# Substitutions at an antibody interface with a Lysobacter DUF6869 protein

The target is a DUF6869 domain-containing protein from Lysobacter, possibly just one domain of it. The site combines several helical stretches with an internal loop and the C-terminal tail.

Target: MSASDPKRTWVKAMPDQQPPMAEIAGAYVAALRSGTNYSHARFDPIDCWLDDRWDDLWLLIQSVSDLPEEIDSLTLATVAAGPLESLLSKAPASYADQVLAAARRSPRLAKMLTGVWPSSIAPETWIRVVEFCRKVPHPIDGTYQY

Starting antibody Fv: VH: QVQLQQSGADLVRPGASVKLSCTASGFDIRISAIHWVKQRPEQGLEWIGRIMLLKGDIKYAPKFQDKATLTADTSSNTAYLQLSSLTSEDTAVYYCGRGNTIDSWGQGTTLTVSS VL: DIVMTQSQKLMSTSVGDRVSITCKASQIVEIYLAWYQQKPGQSPKPLIYLIYKRHTGVPDRFTGSGSGTDFTLTINNVQSDDLADYFCLQHYNGVITFGAGTKLELK

Structure prediction before any mutation:
């Protein structure tokens, strides 16, 4: 549990080393579920979109979808409305292709995608997202954005 | 089982304010847009607005911007509609609804504004 | 604001008939259209969303169709239990407007 623990210790031990994204994703989900700020982790999703590190943000989202434990609907909806929506609205349009391709292979990512809100997403991208989400067999119950 | 339980009927005087509640069970209100709708026999159904807690976003129909205030309390899983400066035109049944398609409706709260 | 018009205020029909209730939007609403049934003293009951998808528990004799601005709710093999008001709802851009409703009665 302490890889998050202050935090930057493992970084010092190996200059180019950072914890595997799976560990970062696990800590991020744990913070969302407990209602605590994620700012204490070594990897902050807000910094990714502020710094245009879209590959890192996209890797985090995929790592959340790949976590071995069950993830509740509220946590999935939170990742969808925050990081995933930011990726779809602010990153280069080619990321939408990657998101949709990955969602075809991942039931959890497909379910997460049903929680994305249309607000800042370009109309052309949004149409593609809706077309995919209409076919998702187990959407997040209660979102009904489509 | 998804349910929206609304507060009971209310009788109020013109000029007062009232706060109507809508308590959700079977889901967390942060997941969904929560809509409010006014129904009068001669006027049909009118959308008041909606609140989206995960986005921190509230939207009102223009007719209700100076009349209605939408809030929520996540700890009690409850959404609120506050109506101010009540007149007889505010006499109606008020519904809350889940999601943009409104797939679940509360039972309605009858508000009577009596002169 | 998108105005939803249901030109038929009242429709009379017989058990076993096919009834079509129309709803017209003043602007294109794409797929963001739903249908509701409401009986006196009750809250609305969802029937159809995304133009044609039936809500859980809705019999297959209720069907939705249309596109763009013109939408239809069709009730095949009308039953006496189908006496109600029927209205459309659009939610394009998260803004909701309602049709004024169509009352269905027998005879």

Every structure and binding verdict here comes from computation, with no measurement behind it. Numbering is sequential along each chain and follows no antibody scheme. Binder residues are marked heavy or light; the others belong to the target.

In the starting model, heavy CDR-H1 and CDR-H2 cover the helix around L74 and A77 and meet W117 in the loop. Heavy K55 pairs with E85, and heavy R98 with D141, while the light chain reaches W126 and Y146. Each round modifies the best design so far, called the reference.

## Round 1: light Y32->G

Light Y32, in CDR-L1, hydrogen-bonds to W126. Against the reference, glycine here likely wins on predicted binding, and it is carried forward.

The glycine has no steady contact, but light E30 now meets I127, light I31 meets V130, and light Y49 meets Q145. Heavy I31 loses S73, and heavy R98 loses G142. Removing the ring may let neighbouring residues settle against the target.

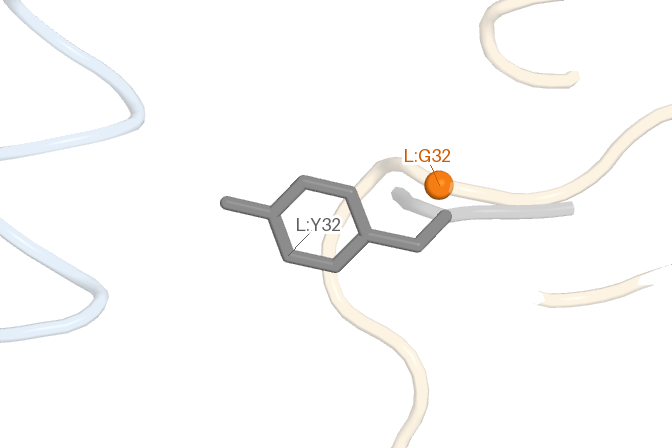
Light Y32->G, with the old binder laid onto the new pose, the old side chain gray and the new residue orange; target residues, blue in other close-ups, are too distant to draw. Each close-up shows one of several predicted models, with close polar atoms joined by dashes; the description keeps to bonds found in a majority of the models.

## Round 2: heavy N100->R

Heavy N100, in CDR-H3, rests against Y144. Per the model, arginine probably impairs recognition severely, so asparagine stays.

The variant cannot be placed reliably on the target. A long, charged side chain may be hard to accommodate here.

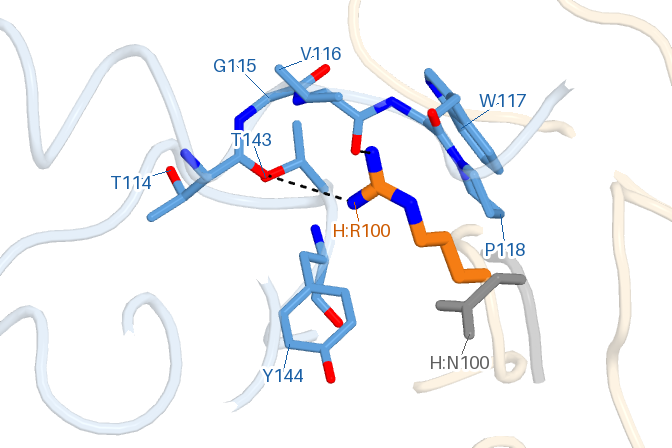
Heavy N100->R among target residues including W117, P118, T143 and Y144.

## Round 3: heavy A33->M + heavy R98->P

Heavy A33, in CDR-H1, contacts W117, and heavy R98, in CDR-H3, forms a salt bridge with D141. The binder bearing both substitutions outperforms the reference in the prediction and replaces it.

Methionine keeps the W117 contact, while proline gives up the bridge and only grazes G142. Heavy F27 gains D141 and G142, and heavy I31 regains S73. Heavy K55 loses W117 and its hydrogen bond to the A81 backbone, and heavy N100 loses Y144. Methionine may cover the indole better, or proline may favourably shape CDR-H3; neither is tested alone.

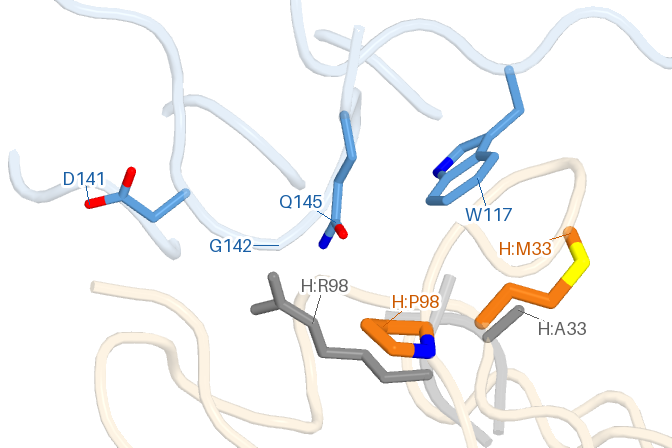
Heavy A33->M + heavy R98->P, with target W117, D141, G142 and Q145.

## Round 4: light K53->L

Light K53, in CDR-L2, lies against E131 and forms a salt bridge with it. The leucine variant's modelled engagement likely fades, and the reference stands.

Leucine only brushes V130, E131 and R134. Light H55 and light T56 lose their hold on Y146, although heavy N100 and light Y49 gain Y144 and light L50 gains W126. The lost charge pair and tail contacts may together outweigh that new packing.

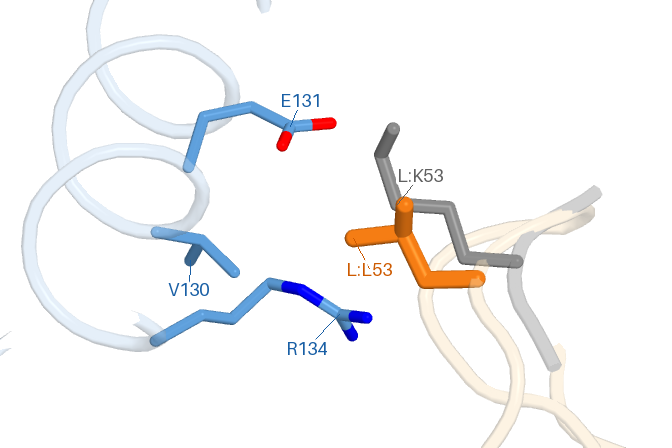
Light K53->L beside target V130, E131 and R134.

## Round 5: light L50->Y

Light L50, in CDR-L2, sits against V130. Tyrosine likely loses to the reference on predicted binding by a wide margin and is dropped.

No dependable arrangement emerges, so contacts cannot explain the loss. The space beside the helix may suit leucine but not a rigid phenol ring.

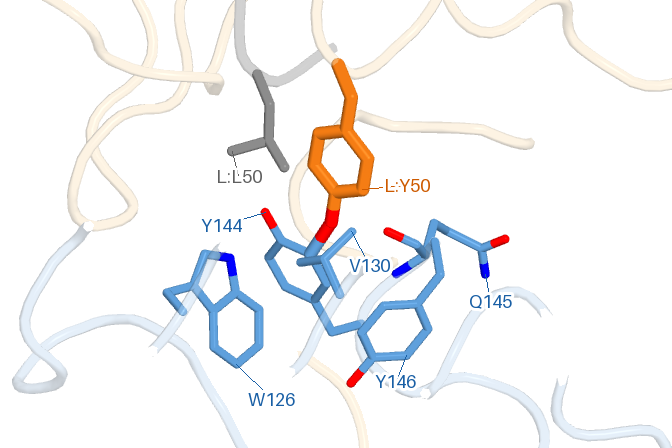
Light L50->Y with target W126, V130 and Y144 through Y146.

## Round 6: heavy M52->F

Heavy M52, in CDR-H2, contacts W117. Per the model, phenylalanine probably enhances recognition, and this variant becomes the reference.

The partner is still W117, and heavy V2 picks up D141. A flat aromatic ring plausibly matches the indole better than flexible methionine does.

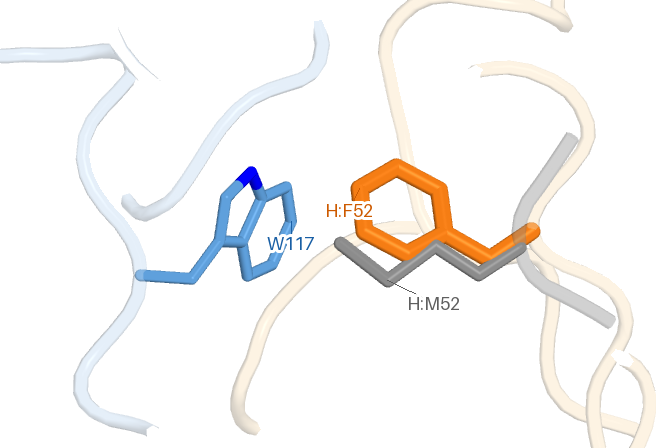
Heavy M52->F next to target W117.

## Round 7: heavy N100->R

In this reference, heavy N100 touches W117, P118 and Y144. The binder bearing arginine greatly underperforms in the prediction and is set aside.

Arginine hydrogen-bonds to the backbone of T114, V116 and T143 and contacts W117, P118, W126 and Y146. However, the pose shifts, light T56 loses its backbone bonds to Y146, and heavy V2 leaves D141. Making room for arginine seems to cost more across the interface than it earns locally.

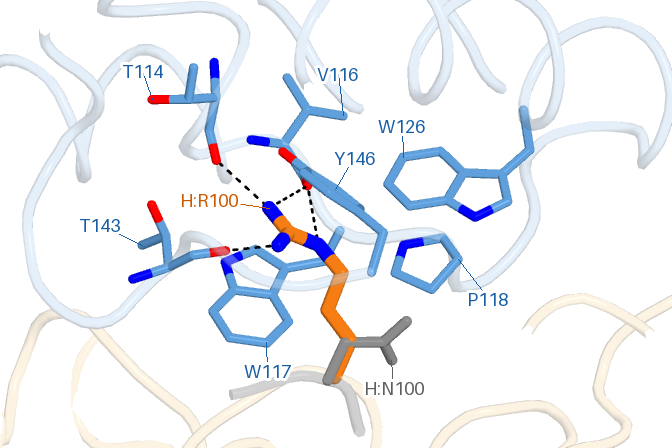
Heavy N100->R with target T114, V116, W117, P118, W126, T143 and Y146.

## Round 8: heavy S32->A

Heavy S32, in CDR-H1, touches W117 and hydrogen-bonds to the G142 backbone. The alanine variant's predicted engagement likely fades sharply, so serine remains.

The model finds no convincing placement. Alanine lacks only the hydroxyl, which suggests that this small polar link to the tail matters.

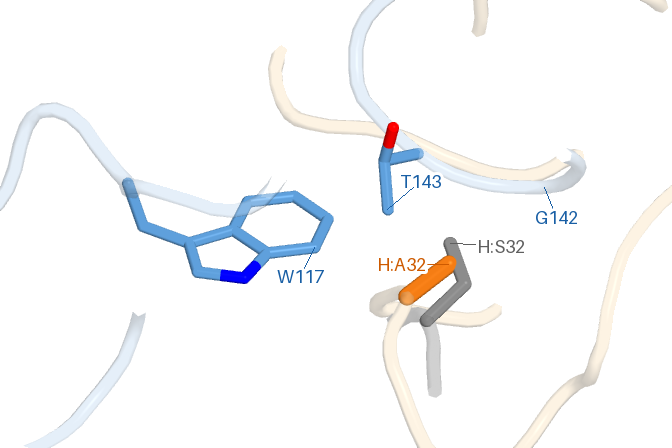
Heavy S32->A laid onto the earlier design's pose, with target W117, G142 and T143.

## Round 9: heavy F27->Q

Heavy F27, in CDR-H1, lies across D141 and G142. Against the reference, glutamine likely loses heavily on computed binding and is not kept.

The resulting complex is too uncertain to read. The ring may provide a broad surface for the tail, support its own loop, or both.

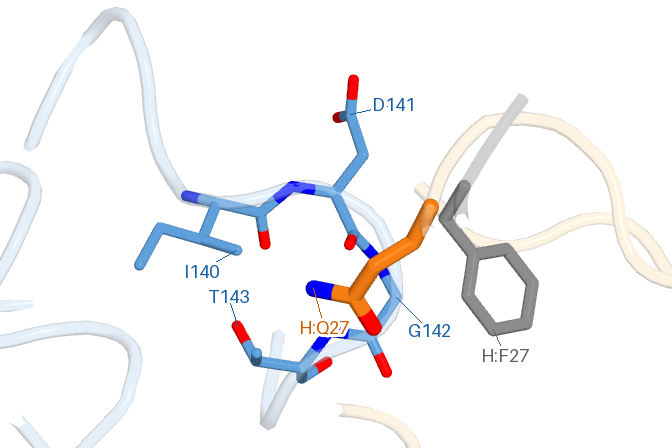
Heavy F27->Q laid onto the earlier design's pose, with target I140 through T143.

## Round 10: light K53->L

Light K53 still pairs with E131, now in a binder carrying heavy F52. Per the model, leucine probably leaves recognition intact, and the reference is unchanged.

Leucine trades the salt bridge for packing against R134, and light T56 loses its backbone-to-backbone bond with Y146. Given round 4, the value of lysine appears to depend on context, perhaps on whether its replacement finds compensating contact.

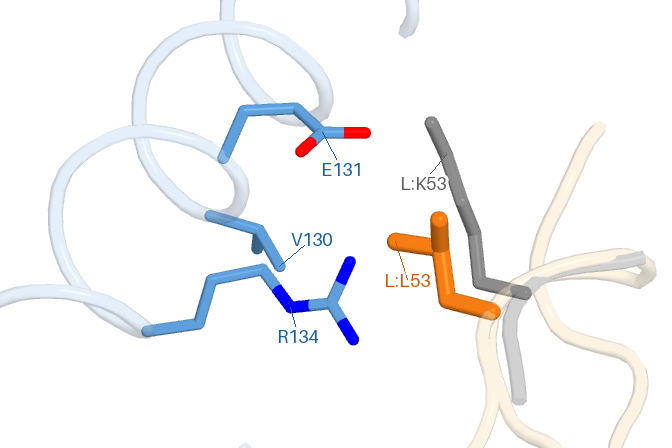
Light K53->L with target V130, E131 and R134.

## Round 11: light E30->Q

Light E30, in CDR-L1, rests on P123. The binder bearing glutamine is predicted to perform like the reference, which stays in place.

Glutamine makes the same contact, so the negative charge seems to contribute little.

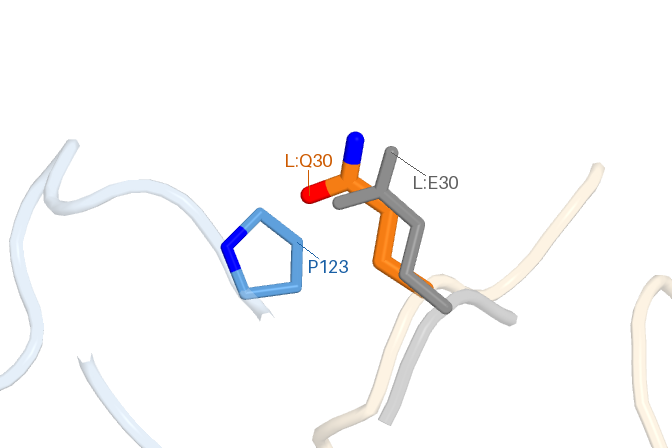
Light E30->Q beside target P123.

## Round 12: light Y49->F

Light Y49, a framework residue, contacts V130 and Y146 and hydrogen-bonds to R134. The phenylalanine variant's modelled engagement likely falls steeply, and tyrosine is retained.

The ring still meets Y146, but the R134 bond and V130 contact disappear, as does the backbone-to-backbone bond between light T56 and Y146. The hydroxyl probably helps position this part of the light chain between helix and tail.

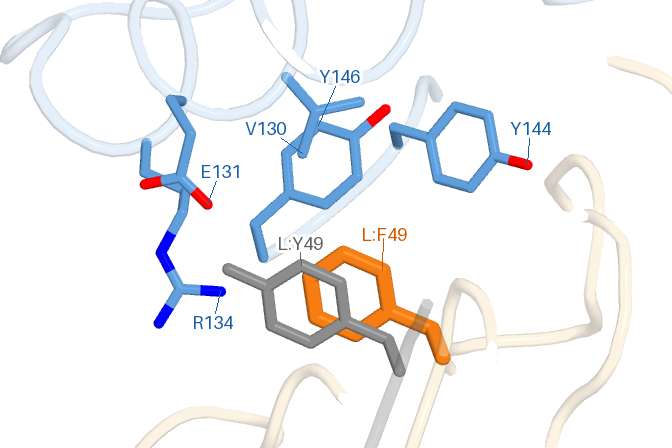
Light Y49->F with target V130, E131, R134, Y144 and Y146.

## Round 13: heavy S32->N

Heavy S32 links W117 and the G142 backbone. Asparagine likely loses badly to the reference on predicted binding and is discarded.

It hydrogen-bonds to the backbone of both G142 and Y144, but its neighbours rearrange. Heavy F27 loses D141 and G142, heavy D28 takes up G142, and heavy V2 moves from D141 to Y144. Together with the alanine result, this suggests a need for both hydrogen bonding and small size.

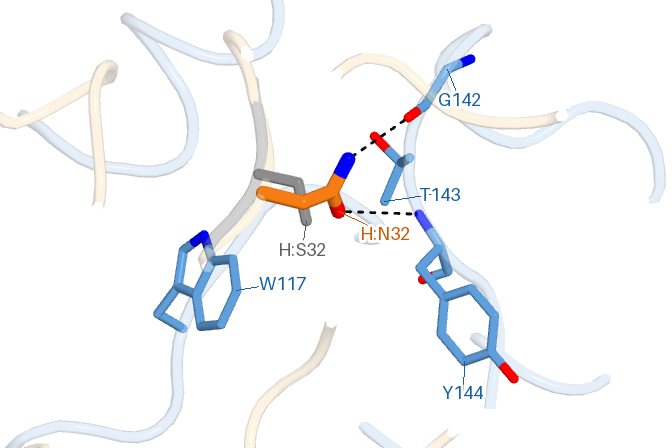
Heavy S32->N with target W117, G142, T143 and Y144.

## Round 14: heavy F52->I

Heavy F52 lies against W117. Per the model, isoleucine probably impairs recognition greatly, so phenylalanine stays.

There is no trustworthy pose to inspect. Since methionine, phenylalanine and isoleucine are all hydrophobic, shape probably decides: a shorter, beta-branched side chain may fit the indole poorly.

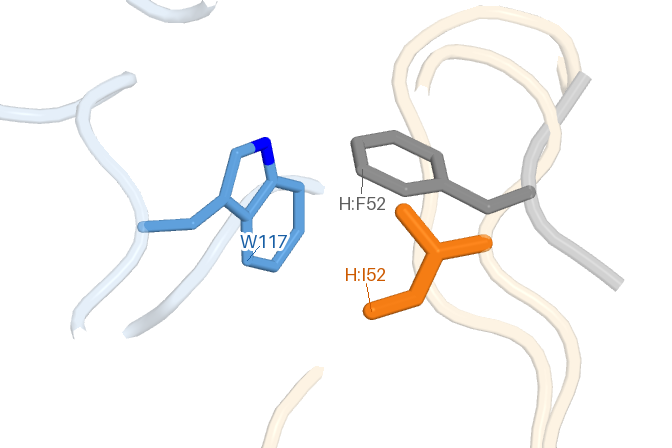
Heavy F52->I beside target W117.

## Round 15: heavy P98->R + light K53->L

Heavy P98 skims G142, and light K53 pairs with E131. The binder bearing both substitutions falls far below the reference in the prediction and is not adopted.

Its placement is unresolved. The light substitution alone is about neutral in round 10, which points to the restored arginine, or the combination, as the problem. Proline may matter more for loop shape than for direct contact.

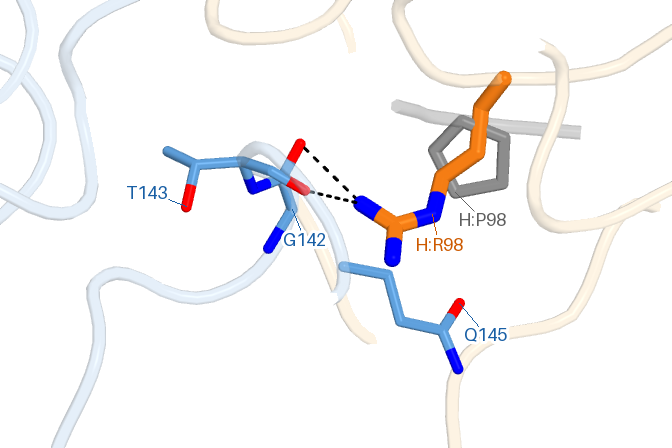
Heavy P98->R with target G142, T143 and Q145.

## Round 16: heavy G26->T

Heavy G26, in CDR-H1, makes only glancing contact with D141. The threonine variant's predicted engagement likely remains steady, and the reference is kept.

Threonine is similarly peripheral. Heavy V2 loses D141, suggesting that this contact is dispensable.

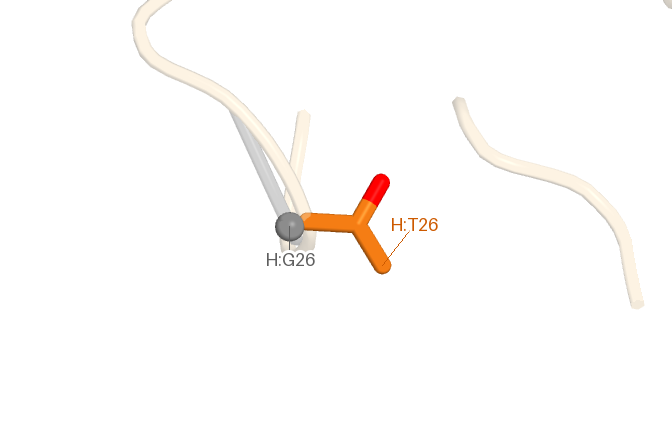
Heavy G26->T, with no target residue near enough to draw.

## The final design and what the target asks for

The best design carries light Y32->G + heavy A33->M + heavy R98->P + heavy M52->F. Its predicted binding is far better than that of the starting Fv, and its interface is modelled with confidence.

Final design: VH: QVQLQQSGADLVRPGASVKLSCTASGFDIRISMIHWVKQRPEQGLEWIGRIFLLKGDIKYAPKFQDKATLTADTSSNTAYLQLSSLTSEDTAVYYCGPGNTIDSWGQGTTLTVSS VL: DIVMTQSQKLMSTSVGDRVSITCKASQIVEIGLAWYQQKPGQSPKPLIYLIYKRHTGVPDRFTGSGSGTDFTLTINNVQSDDLADYFCLQHYNGVITFGAGTKLELK

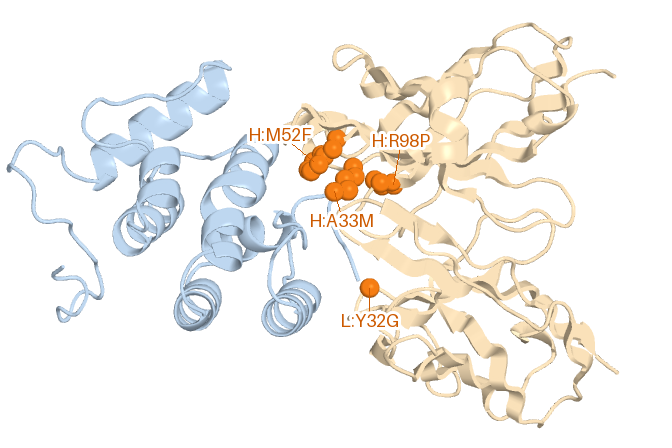
The whole final complex, with the target pale blue, the binder pale orange, and side chains that differ from the start as orange spheres.

Around W117, the predictions favor an aromatic ring at heavy 52 and methionine at heavy 33, the latter introduced together with proline at heavy 98. Along the tail, they favor the ring of heavy F27, the small hydroxyl side chain of heavy S32 and the compact amide of heavy N100. Heavy I31 and heavy L54 cover the helix around A77, heavy K55 pairs with E85, and light T56 bonds to the Y146 backbone, though none of these is varied.

On the light chain, the predictions favor glycine over tyrosine at 32, leucine at 50 against I127 and V130, and tyrosine at 49 with its hydroxyl available to R134. Lysine is the safer choice at light 53, while light 30 tolerates glutamine and heavy 26 tolerates threonine.

They argue against arginine at heavy 100, isoleucine at heavy 52, glutamine at heavy 27, tyrosine at light 50, and giving up the hydroxyl at heavy 32 or light 49. A larger side chain that adds hydrogen bonds can still weaken predicted binding when its neighbours lose their places on the target's tail.